Client: The target is the UPF0102 protein DWQ28_09275 from Pseudomonadota: MIRIIGQRWEVCAAQFLRTREVTTIASNVRSRFGEIDLVALDGDTLVFIEVKFRATSRFGPASFSVTKRQQRRIALTADVFRSQHVEYCHWHCRFDIIGFDQSEGQIRLTWLQAAFYNTE

The starting antibody Fv is: VH: EVQLVESGGGLVQPGRSLRLSCAASGFIDILDSMHWARQVPGKGLEWVSGIILFINSIEYADSVKGRFAMSRDNAKNSLYLEMNSLRTEDTALYYCAKNVFIDNDGIGSGMGVWGQGTTVTVSS VL: DIQMTQSPSSLSASVGDRVTITCRASQSIVNYLSWYQQKPGKAPKLLINSASSLESGVPPWFSGSGSGTDFTLTISSLQPEDFATYYCQQSKTNKYTFGQGTKVEIK

The two are predicted to dock like this:
């Protein structure tokens, strides 16, 4: 149930991104280092997206974040993805967070573009 | 198993209005998209409009934008197409359709569920 | 808007023939391409989702390939029930478009 619910939030994020002309090209990308929820194209930018859900919204939207360990795992997995997809290997990369939280029986979406950077 | 049944077609004069209904039986996932497509007899398929249910995002083909409006009634599990300022060129068989996903990851936007269609004839 | 061009518009073939239908998009649609079969008097039937994913119940002699702008539907050994009109359709944007169709007729 919870794993299925998590995957459904990723679908919601992909649908939202399509309305912003950001096209999902892969989901649930795995490597020996970690996992990336969504990979998408925003113009000429290759975007790696982490999708998060919180059952409460008492923390503001700016509090969505990933740990430095998770940032490194995402960045390493992004490098693996780029090495496997030659058509994107020259593209500028960006790391985003899409967060969902529940407020007053409603779901709010927060899109944090360039939420963290690959420090290589 | 999802089934779609269209209704509300008929003969109308140019400039008049008509509302098509698409009744869904079975489970409609809130993450699905639903669509109207049309086909003039002996001609190709034309996409008319679509809705992404969860985010309530609606788009229209340019040929109908400003004249047609999609809506839905979640309680009745129904989708509607309100067709205003009808033209002879709108004469067609109108289909309701729903996407299917390839797997649980929400990949795939092919329209895998179709109704039988309802005929709209715009003629004086 | 993204335009979809199918080739050929029609073809004649015999049972057992290998049939290839192509579809070209006016811009990259990644793999957001579906193929449909339509027989006279029937609703379209989805054959291929996401360029190459065969839908359940579709015969194994159908296959799809391609990405970006150029896509191919292949019928490796045409059967009597496969005489129909075939459509490609893009869903990269929320404004879908169909190709003009390819009619496959008995020779």
């Amino acid at each position: 149930m919870i794993r299925i619910i998590g995957q459904r939030w990723e679908v919601c994020a992909a649908q939202f991104l399509r309305t912003r002309e950001v096209t999902t090209i892969a989901s649930n990308v795995r490597s020996r280092f970690g996992e990336i929820d969504l990979v998408a194209l925003d113009g000429d930018t290759l975007v790696f997206i982490e999708v998060k859900f919180r059952a409460t919204s008492r923390f503001g939207p700016a509090s969505f974040s990933v740990t430095k360990r998770q940032q490194r795992r995402i960045a390493l997995t992004a490098d693996v993805f780029r090495s496997q997809h030659v058509e994107y290997c020259h593209w500028h990369c960006r790391f985003d967070i899409i967060g969902f939280d529940q407020s007053e029986g409603q779901i709010r979406l927060t899109w944090l573009q360039a939420a963290f950077y690959n420090t290589e | 198993e999802v089934q779609l049944v269209e209704s509300g077609g008929g003969l109308v004069q140019p400039g008049r209005s008509l509302r098509l209904s698409c009744a869904a039986s079975g489970f409609i996932d809130i993450l699905d998209s639903m669509h109207w497509a049309r086909q003039v007899p002996g001609k190709g398929l034309e996409w008319v409009s679509g809705i992404i249910l969860f985010i309530n995002s609606i788009e229209y083909a340019d040929s109908v934008k400003g004249r047609f409006a999609m809506s839905r009634d979640n309680a009745k599990n129904s989708l509607y197409l309100e067709m205003n300022s009808l033209r002879t060129e709108d004469t067609a068989l109108y289909y309701c359709a729903k996407n299917v996903f390839i797997d649980n990851d929400g990949i795939g936007s092919g329209m895998g569920v179709w109704g039988q269609g309802t005929t709209v004839t715009v003629s004086s | 808007d993204i335009q979809m061009t199918q080739s050929p518009s029609s073809l004649s073939a015999s049972v057992g023939d290998r049939v290839t239908i192509t579809c070209r998009a006016s811009q990259s649609i990644v793999n957001y391409l579906s193929w449909y079969q339509q027989k006279p008097g029937k609703a379209p039937k989805l054959l291929i989702n996401s360029a190459s994913s065969l839908e359940s119940g579709v015969p194994p002699w159908f296959s799809g390939s391609g990405s970006g702008t150029d896509f191919t539907l292949t019928i490796s050994s045409l059967q009597p029930e496969d005489f129909a009109t075939y459509y490609c359709q893009q869903s990269k944007t929320n404004k879908y478009t169909f190709g003009q169709g390819t009619k496959v007729e008995i020779k």

Where do they meet?

Consultant: Numbering sequentially along each chain, heavy-chain Asp29 forms a salt bridge with target Arg8, while heavy-chain Leu31, Ile52 and Phe54 cover a target helix at Arg8, Val11, Cys12 and Gln15. The light chain meets target Arg18 and the strand from Thr23 to Ile25. All structures and outcomes here are computed predictions, with no binding measured.

Client: How is binding affected by heavy-chain isoleucine 55 to lysine with light-chain valine 30 to leucine?

Consultant: Very negatively, in the prediction. Heavy-chain Ile55 in CDR-H2 grazes target Gln15, Phe16 and Thr19, and light-chain Val30 in CDR-L1 rests on target Ile25. The variant cannot be placed reliably on the target, and neither substitution can be blamed alone.

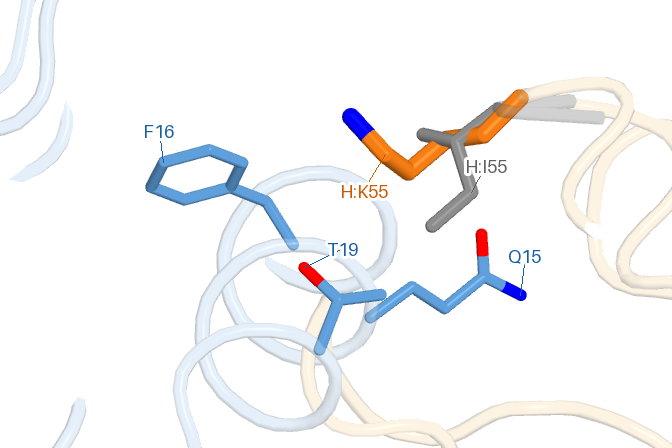
Heavy-chain isoleucine 55 to lysine, overlaid on the earlier pose, with the old side chain gray, the new one orange and target Gln15, Phe16 and Thr19 blue. Throughout, dashed lines are the polar contacts of just the one model drawn; only those that persist from model to model count as bonds in the text.

Client: Would light-chain tyrosine 32 to isoleucine be a step backward?

Consultant: Yes, predicted binding worsens. This CDR-L1 tyrosine lies against target Thr23 and Thr24 and hydrogen-bonds to the Thr24 backbone. Isoleucine only brushes Thr23, and its side chain cannot make that bond, which probably explains the loss.

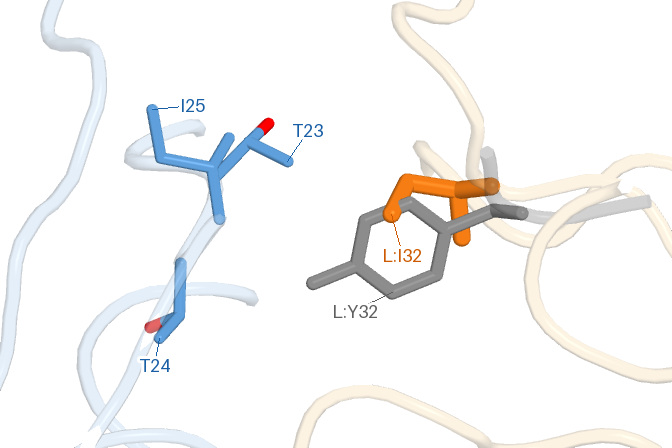
Light-chain tyrosine 32 to isoleucine, beside target Thr23, Thr24 and Ile25.

Client: Any binding benefit from light-chain valine 30 to phenylalanine?

Consultant: No predicted benefit, and no real harm. The ring keeps valine's contact with target Ile25 and adds Thr23 and Leu41, but the wider coverage brings no clear gain. The starting design remains the parent sequence.

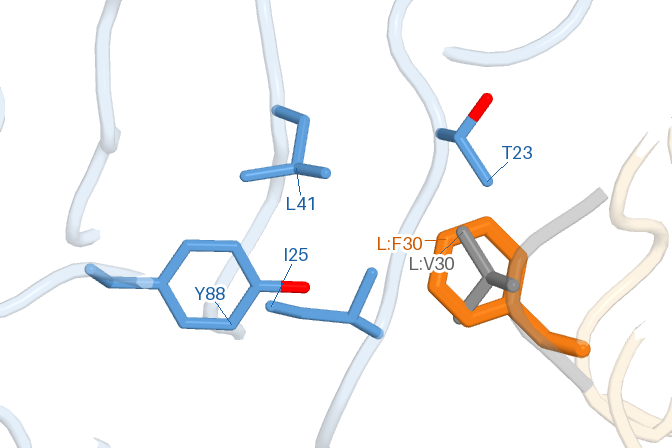
Light-chain valine 30 to phenylalanine, near target Thr23, Ile25, Leu41 and Tyr88.

Client: How would you describe the impact of light-chain valine 30 to tryptophan?

Consultant: Negative, according to the prediction. Tryptophan reaches beyond target Ile25 to Leu41 and Tyr88, so the contacts don't explain the decline. Perhaps this spot accommodates phenylalanine but takes the larger ring only at a cost.

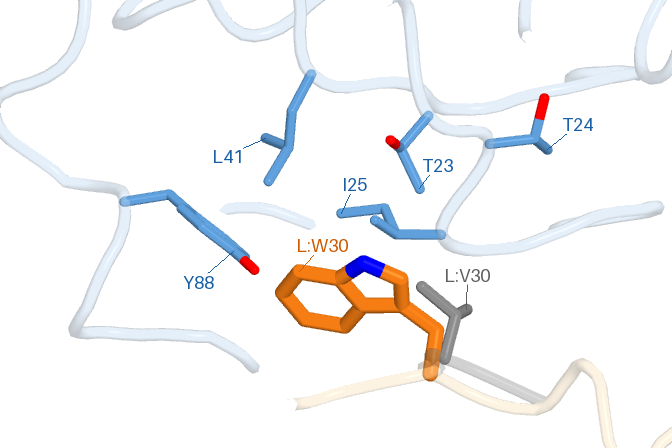
Light-chain valine 30 to tryptophan, near target Ile25, Leu41 and Tyr88.

Client: Would leaving out the variant with heavy-chain aspartate 29 to asparagine and asparagine 104 to tyrosine mean missing a better binder?

Consultant: No, predicted binding declines sharply, and no dependable pose emerges. In CDR-H1, asparagine removes the charge that pairs with target Arg8, while heavy-chain Asn104 in CDR-H3 has no stable contact to lose. This variant alone cannot separate their effects.

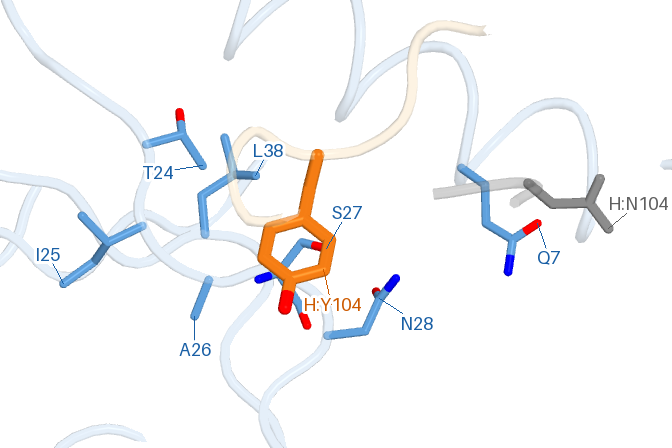
Heavy-chain asparagine 104 to tyrosine, overlaid on the earlier pose near target Gln7, Ser27 and Asn28.

Client: Could you tell me whether heavy-chain asparagine 104 to tyrosine alone tends to improve or spoil binding?

Consultant: It tends to improve predicted binding, and this variant becomes the parent sequence. The longer aromatic side chain reaches target Val11 and Ser27, though such light contact explains little. The result also implicates heavy-chain Asn29, and the missing salt bridge, in the previous loss.

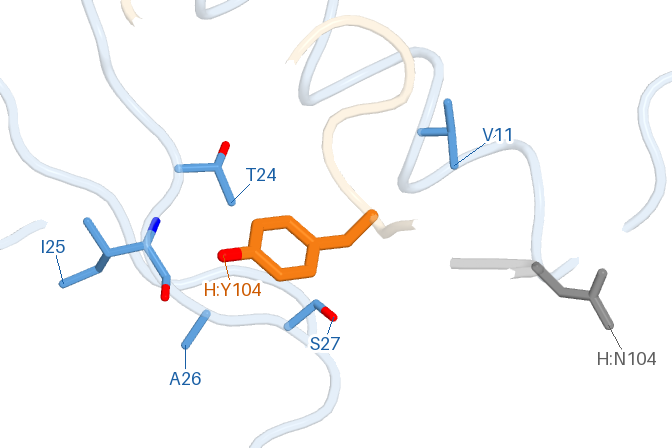
Heavy-chain asparagine 104 to tyrosine, near target Val11, Ile25 and Ser27.

Client: How is binding affected by heavy-chain tyrosine 104 to aspartate?

Consultant: Very negatively, as modelled. Aspartate gives up the touch on target Val11 and Ser27, and heavy-chain Phe54 comes away from target Ile107. A short polar side chain, whether asparagine or aspartate, seems less suited here than an aromatic ring.

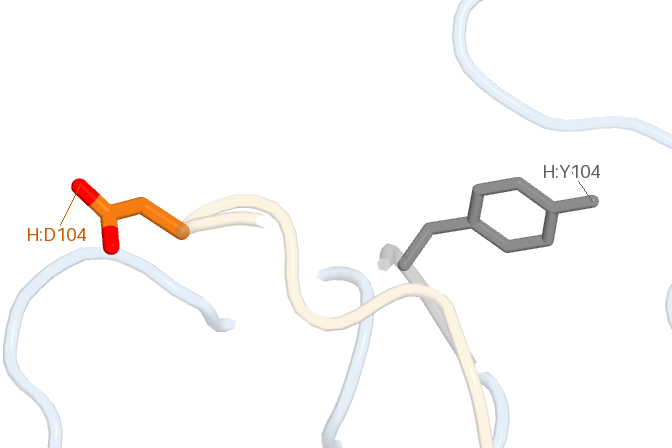
Heavy-chain tyrosine 104 to aspartate, with no target residue close enough to draw.

Client: Would heavy-chain glycine 106 to threonine with light-chain tyrosine 32 to histidine be a step backward?

Consultant: No, a predicted step forward, and both enter the parent sequence. Where glycine in CDR-H3 has no lasting contact, threonine nestles against target Glu10, Val11, Ala14, Ser27 and Leu38 and hydrogen-bonds to Ser27. Its methyl and hydroxyl plausibly suit this partly polar patch.

Histidine keeps tyrosine's contact with target Thr23 and its bond to the Thr24 backbone, and adds a hydrogen bond to Arg18. The pose also shifts, and light-chain Thr93 and Asn94 lose their bonds to that arginine, so neither substitution earns sole credit.

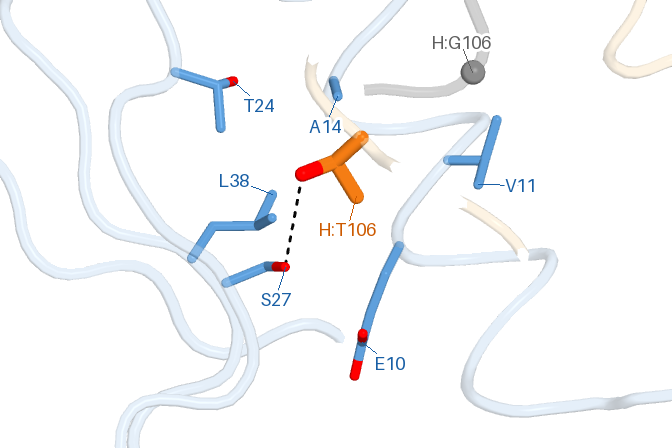
Heavy-chain glycine 106 to threonine, among target Glu10, Val11, Ala14, Ser27 and Leu38.

Client: Any binding benefit from heavy-chain serine 33 to asparagine with isoleucine 52 to glutamine?

Consultant: None, the pair is a large predicted liability. Either residue at 33, in CDR-H1, only skims target Gln15. At 52, in CDR-H2, glutamine trades packing against Gln15 for a hydrogen bond to its backbone. Light-chain His32 also loses its bond to target Arg18. The new bond may be poor compensation, though the substitutions aren't separated.

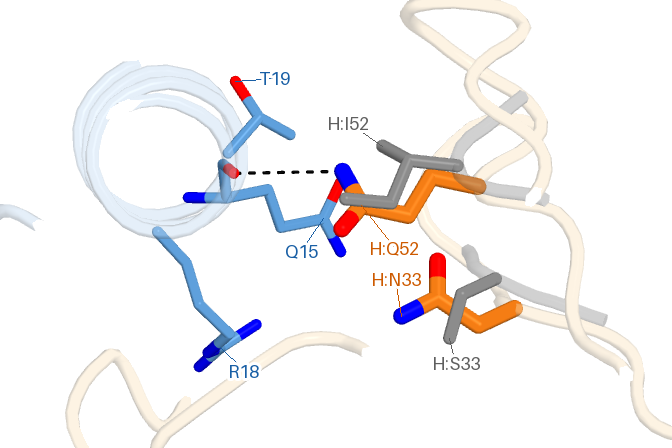
Heavy-chain isoleucine 52 to glutamine and serine 33 to asparagine, near target Gln15, Arg18 and Thr19.

Client: How would you describe the impact of heavy-chain isoleucine 30 to glycine with phenylalanine 101 to tyrosine?

Consultant: Negligible in the prediction, so neither is kept. Glycine in CDR-H1 loses a faint contact with target Arg8. Tyrosine in CDR-H3 preserves the ring's packing against target Val11 and Gln15 and adds a hydrogen bond to Gln15. Both may be neutral, or they may cancel.

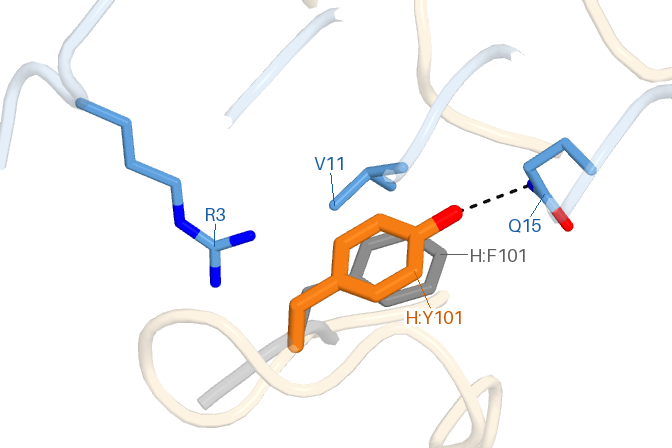
Heavy-chain phenylalanine 101 to tyrosine, near target Arg3, Val11 and Gln15.

Client: Would leaving out light-chain serine 91 to alanine mean missing a better binder?

Consultant: No, binding is expected to decline. The backbone hydrogen bond between this CDR-L3 position and target Arg18 survives, but light-chain His32 loses its bond to that arginine. Heavy-chain Phe101 and Thr106 also slip off target Gln15 and Ala14, respectively. The serine hydroxyl may help position the surrounding loops.

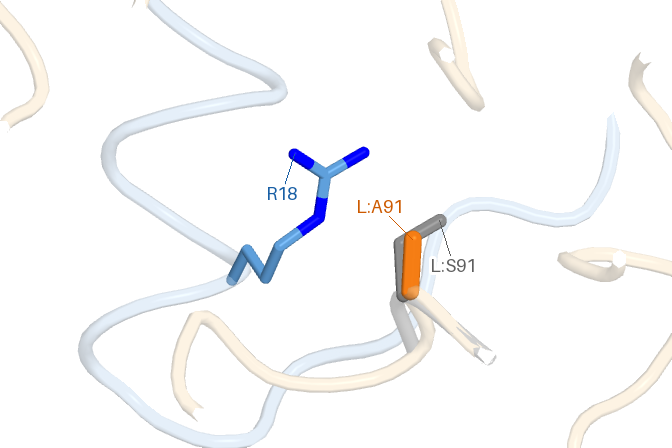
Light-chain serine 91 to alanine, beside target Arg18.

Client: Does heavy-chain isoleucine 30 to phenylalanine with light-chain asparagine 94 to serine tend to improve or spoil binding?

Consultant: It tends to improve modelled binding, and both join the parent sequence. Isoleucine merely grazes target Arg8, whereas phenylalanine settles against target Trp9, Cys12 and Ile107, a hydrophobic patch that should suit a ring. Serine in CDR-L3 retains asparagine's packing against target Arg18 and Thr19 and gains a backbone-to-backbone hydrogen bond with Arg18. Either or both could supply the gain.

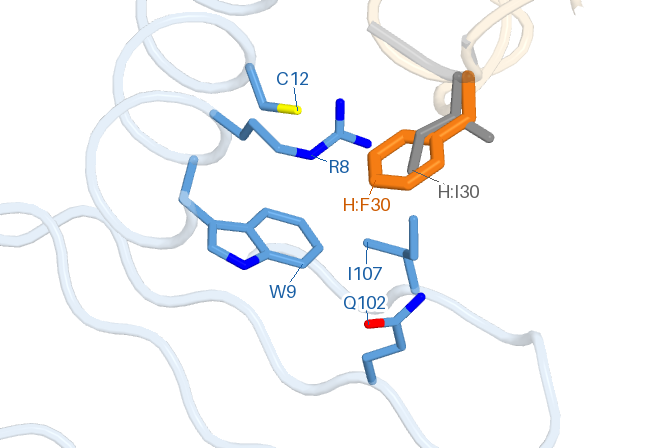
Heavy-chain isoleucine 30 to phenylalanine, near target Arg8, Trp9, Cys12 and Ile107.

Client: How is binding affected by heavy-chain phenylalanine 30 to threonine with serine 109 to lysine?

Consultant: Negatively, by prediction. Threonine abandons target Trp9, Cys12 and Ile107, and heavy-chain Leu31 loses its hold on target Val11 and Gln15. Lysine in CDR-H3 lies more fully against target Gln15 and Arg18 than serine does, but puts a positive charge beside an arginine. Lost packing and repulsion are both plausible causes.

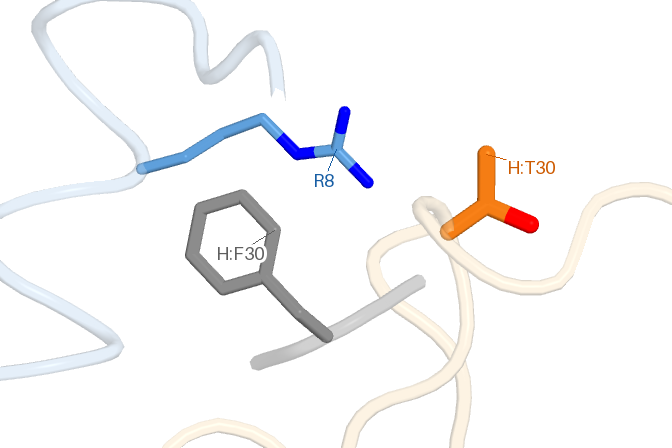
Heavy-chain phenylalanine 30 to threonine, near target Arg8.

Client: Would heavy-chain isoleucine 52 to serine with light-chain serine 91 to glutamate be a step backward?

Consultant: Yes, computed binding worsens greatly. The small serine gives up packing against target Gln15 and just brushes Arg18, while glutamate keeps the backbone bond to Arg18. Heavy-chain Phe30, Phe101 and Tyr104 each lose some packing too. Both substituted positions appear in earlier losses, so either could be responsible.

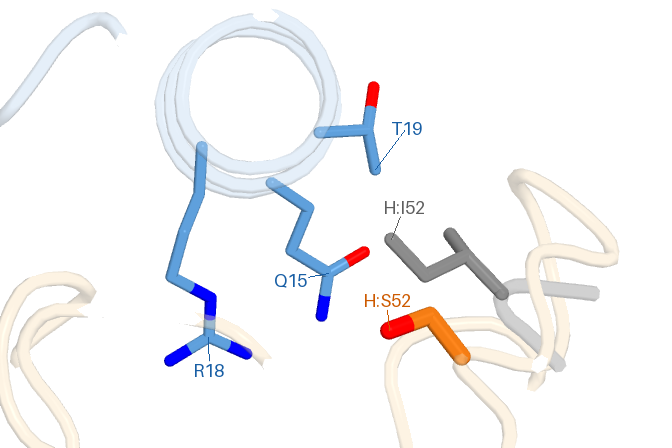
Heavy-chain isoleucine 52 to serine, near target Gln15, Arg18 and Thr19.

Client: Any binding benefit from heavy-chain phenylalanine 101 to glycine?

Consultant: None, it's a predicted liability. The ring covers target Val11 and Gln15, whereas glycine hardly reaches Val11. Heavy-chain Leu31 also leaves target Val11, and heavy-chain Tyr104 leaves target Ile4 and Arg8, suggesting that the ring braces its neighbours or that glycine loosens the loop.

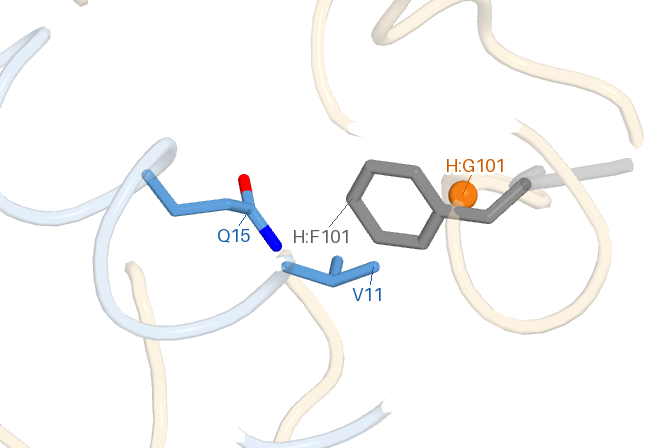
Heavy-chain phenylalanine 101 to glycine, beside target Val11 and Gln15.

Client: Which design comes out best overall?

Consultant: The one carrying heavy-chain Phe30, Tyr104 and Thr106 with light-chain His32 and Ser94. It is predicted to bind far better than the starting design, with a confidently modelled interface.

Its sequence is: VH: EVQLVESGGGLVQPGRSLRLSCAASGFIDFLDSMHWARQVPGKGLEWVSGIILFINSIEYADSVKGRFAMSRDNAKNSLYLEMNSLRTEDTALYYCAKNVFIDYDTIGSGMGVWGQGTTVTVSS VL: DIQMTQSPSSLSASVGDRVTITCRASQSIVNHLSWYQQKPGKAPKLLINSASSLESGVPPWFSGSGSGTDFTLTISSLQPEDFATYYCQQSKTSKYTFGQGTKVEIK

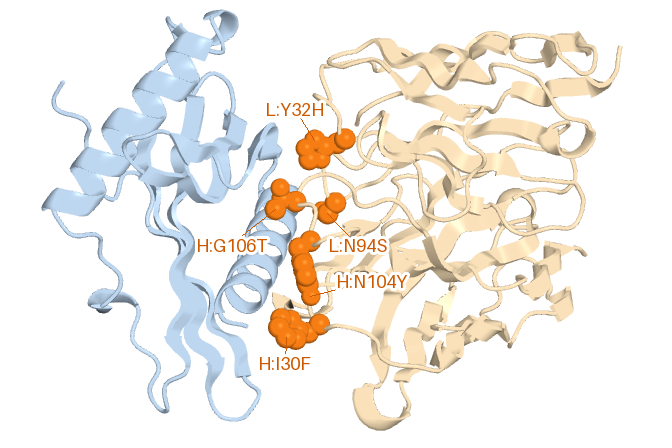
The final complex, with the target pale blue, the binder pale orange and side chains that differ from the start as orange spheres.

Client: So what does this target want from a binder?

Consultant: Along the target helix, the predictions favor hydrophobic, often aromatic, heavy-chain residues: Phe30 and Phe54 around target Cys12 and Ile107, Leu31, Tyr104 and a ring at 101 around target Val11, and Ile52 against target Gln15. They also favor a negative charge at heavy-chain 29, facing target Arg8, and threonine at heavy-chain 106, bonding to target Ser27.

On the light chain, they favor compact polar residues, His32, Ser91 and Ser94, around target Arg18, with the side chain at 32 also bonding to the target Thr24 backbone. Several of these preferences rest on paired substitutions, and those for heavy-chain Leu31 and Phe54 on contacts alone.

The predictions argue against removing the rings at heavy-chain 101 or 104, and against tryptophan at light-chain 30, isoleucine at 32 or alanine at 91. Less certainly, they discourage neutralizing heavy-chain Asp29, making heavy-chain 30 or 52 polar, or placing lysine at heavy-chain 55 or 109.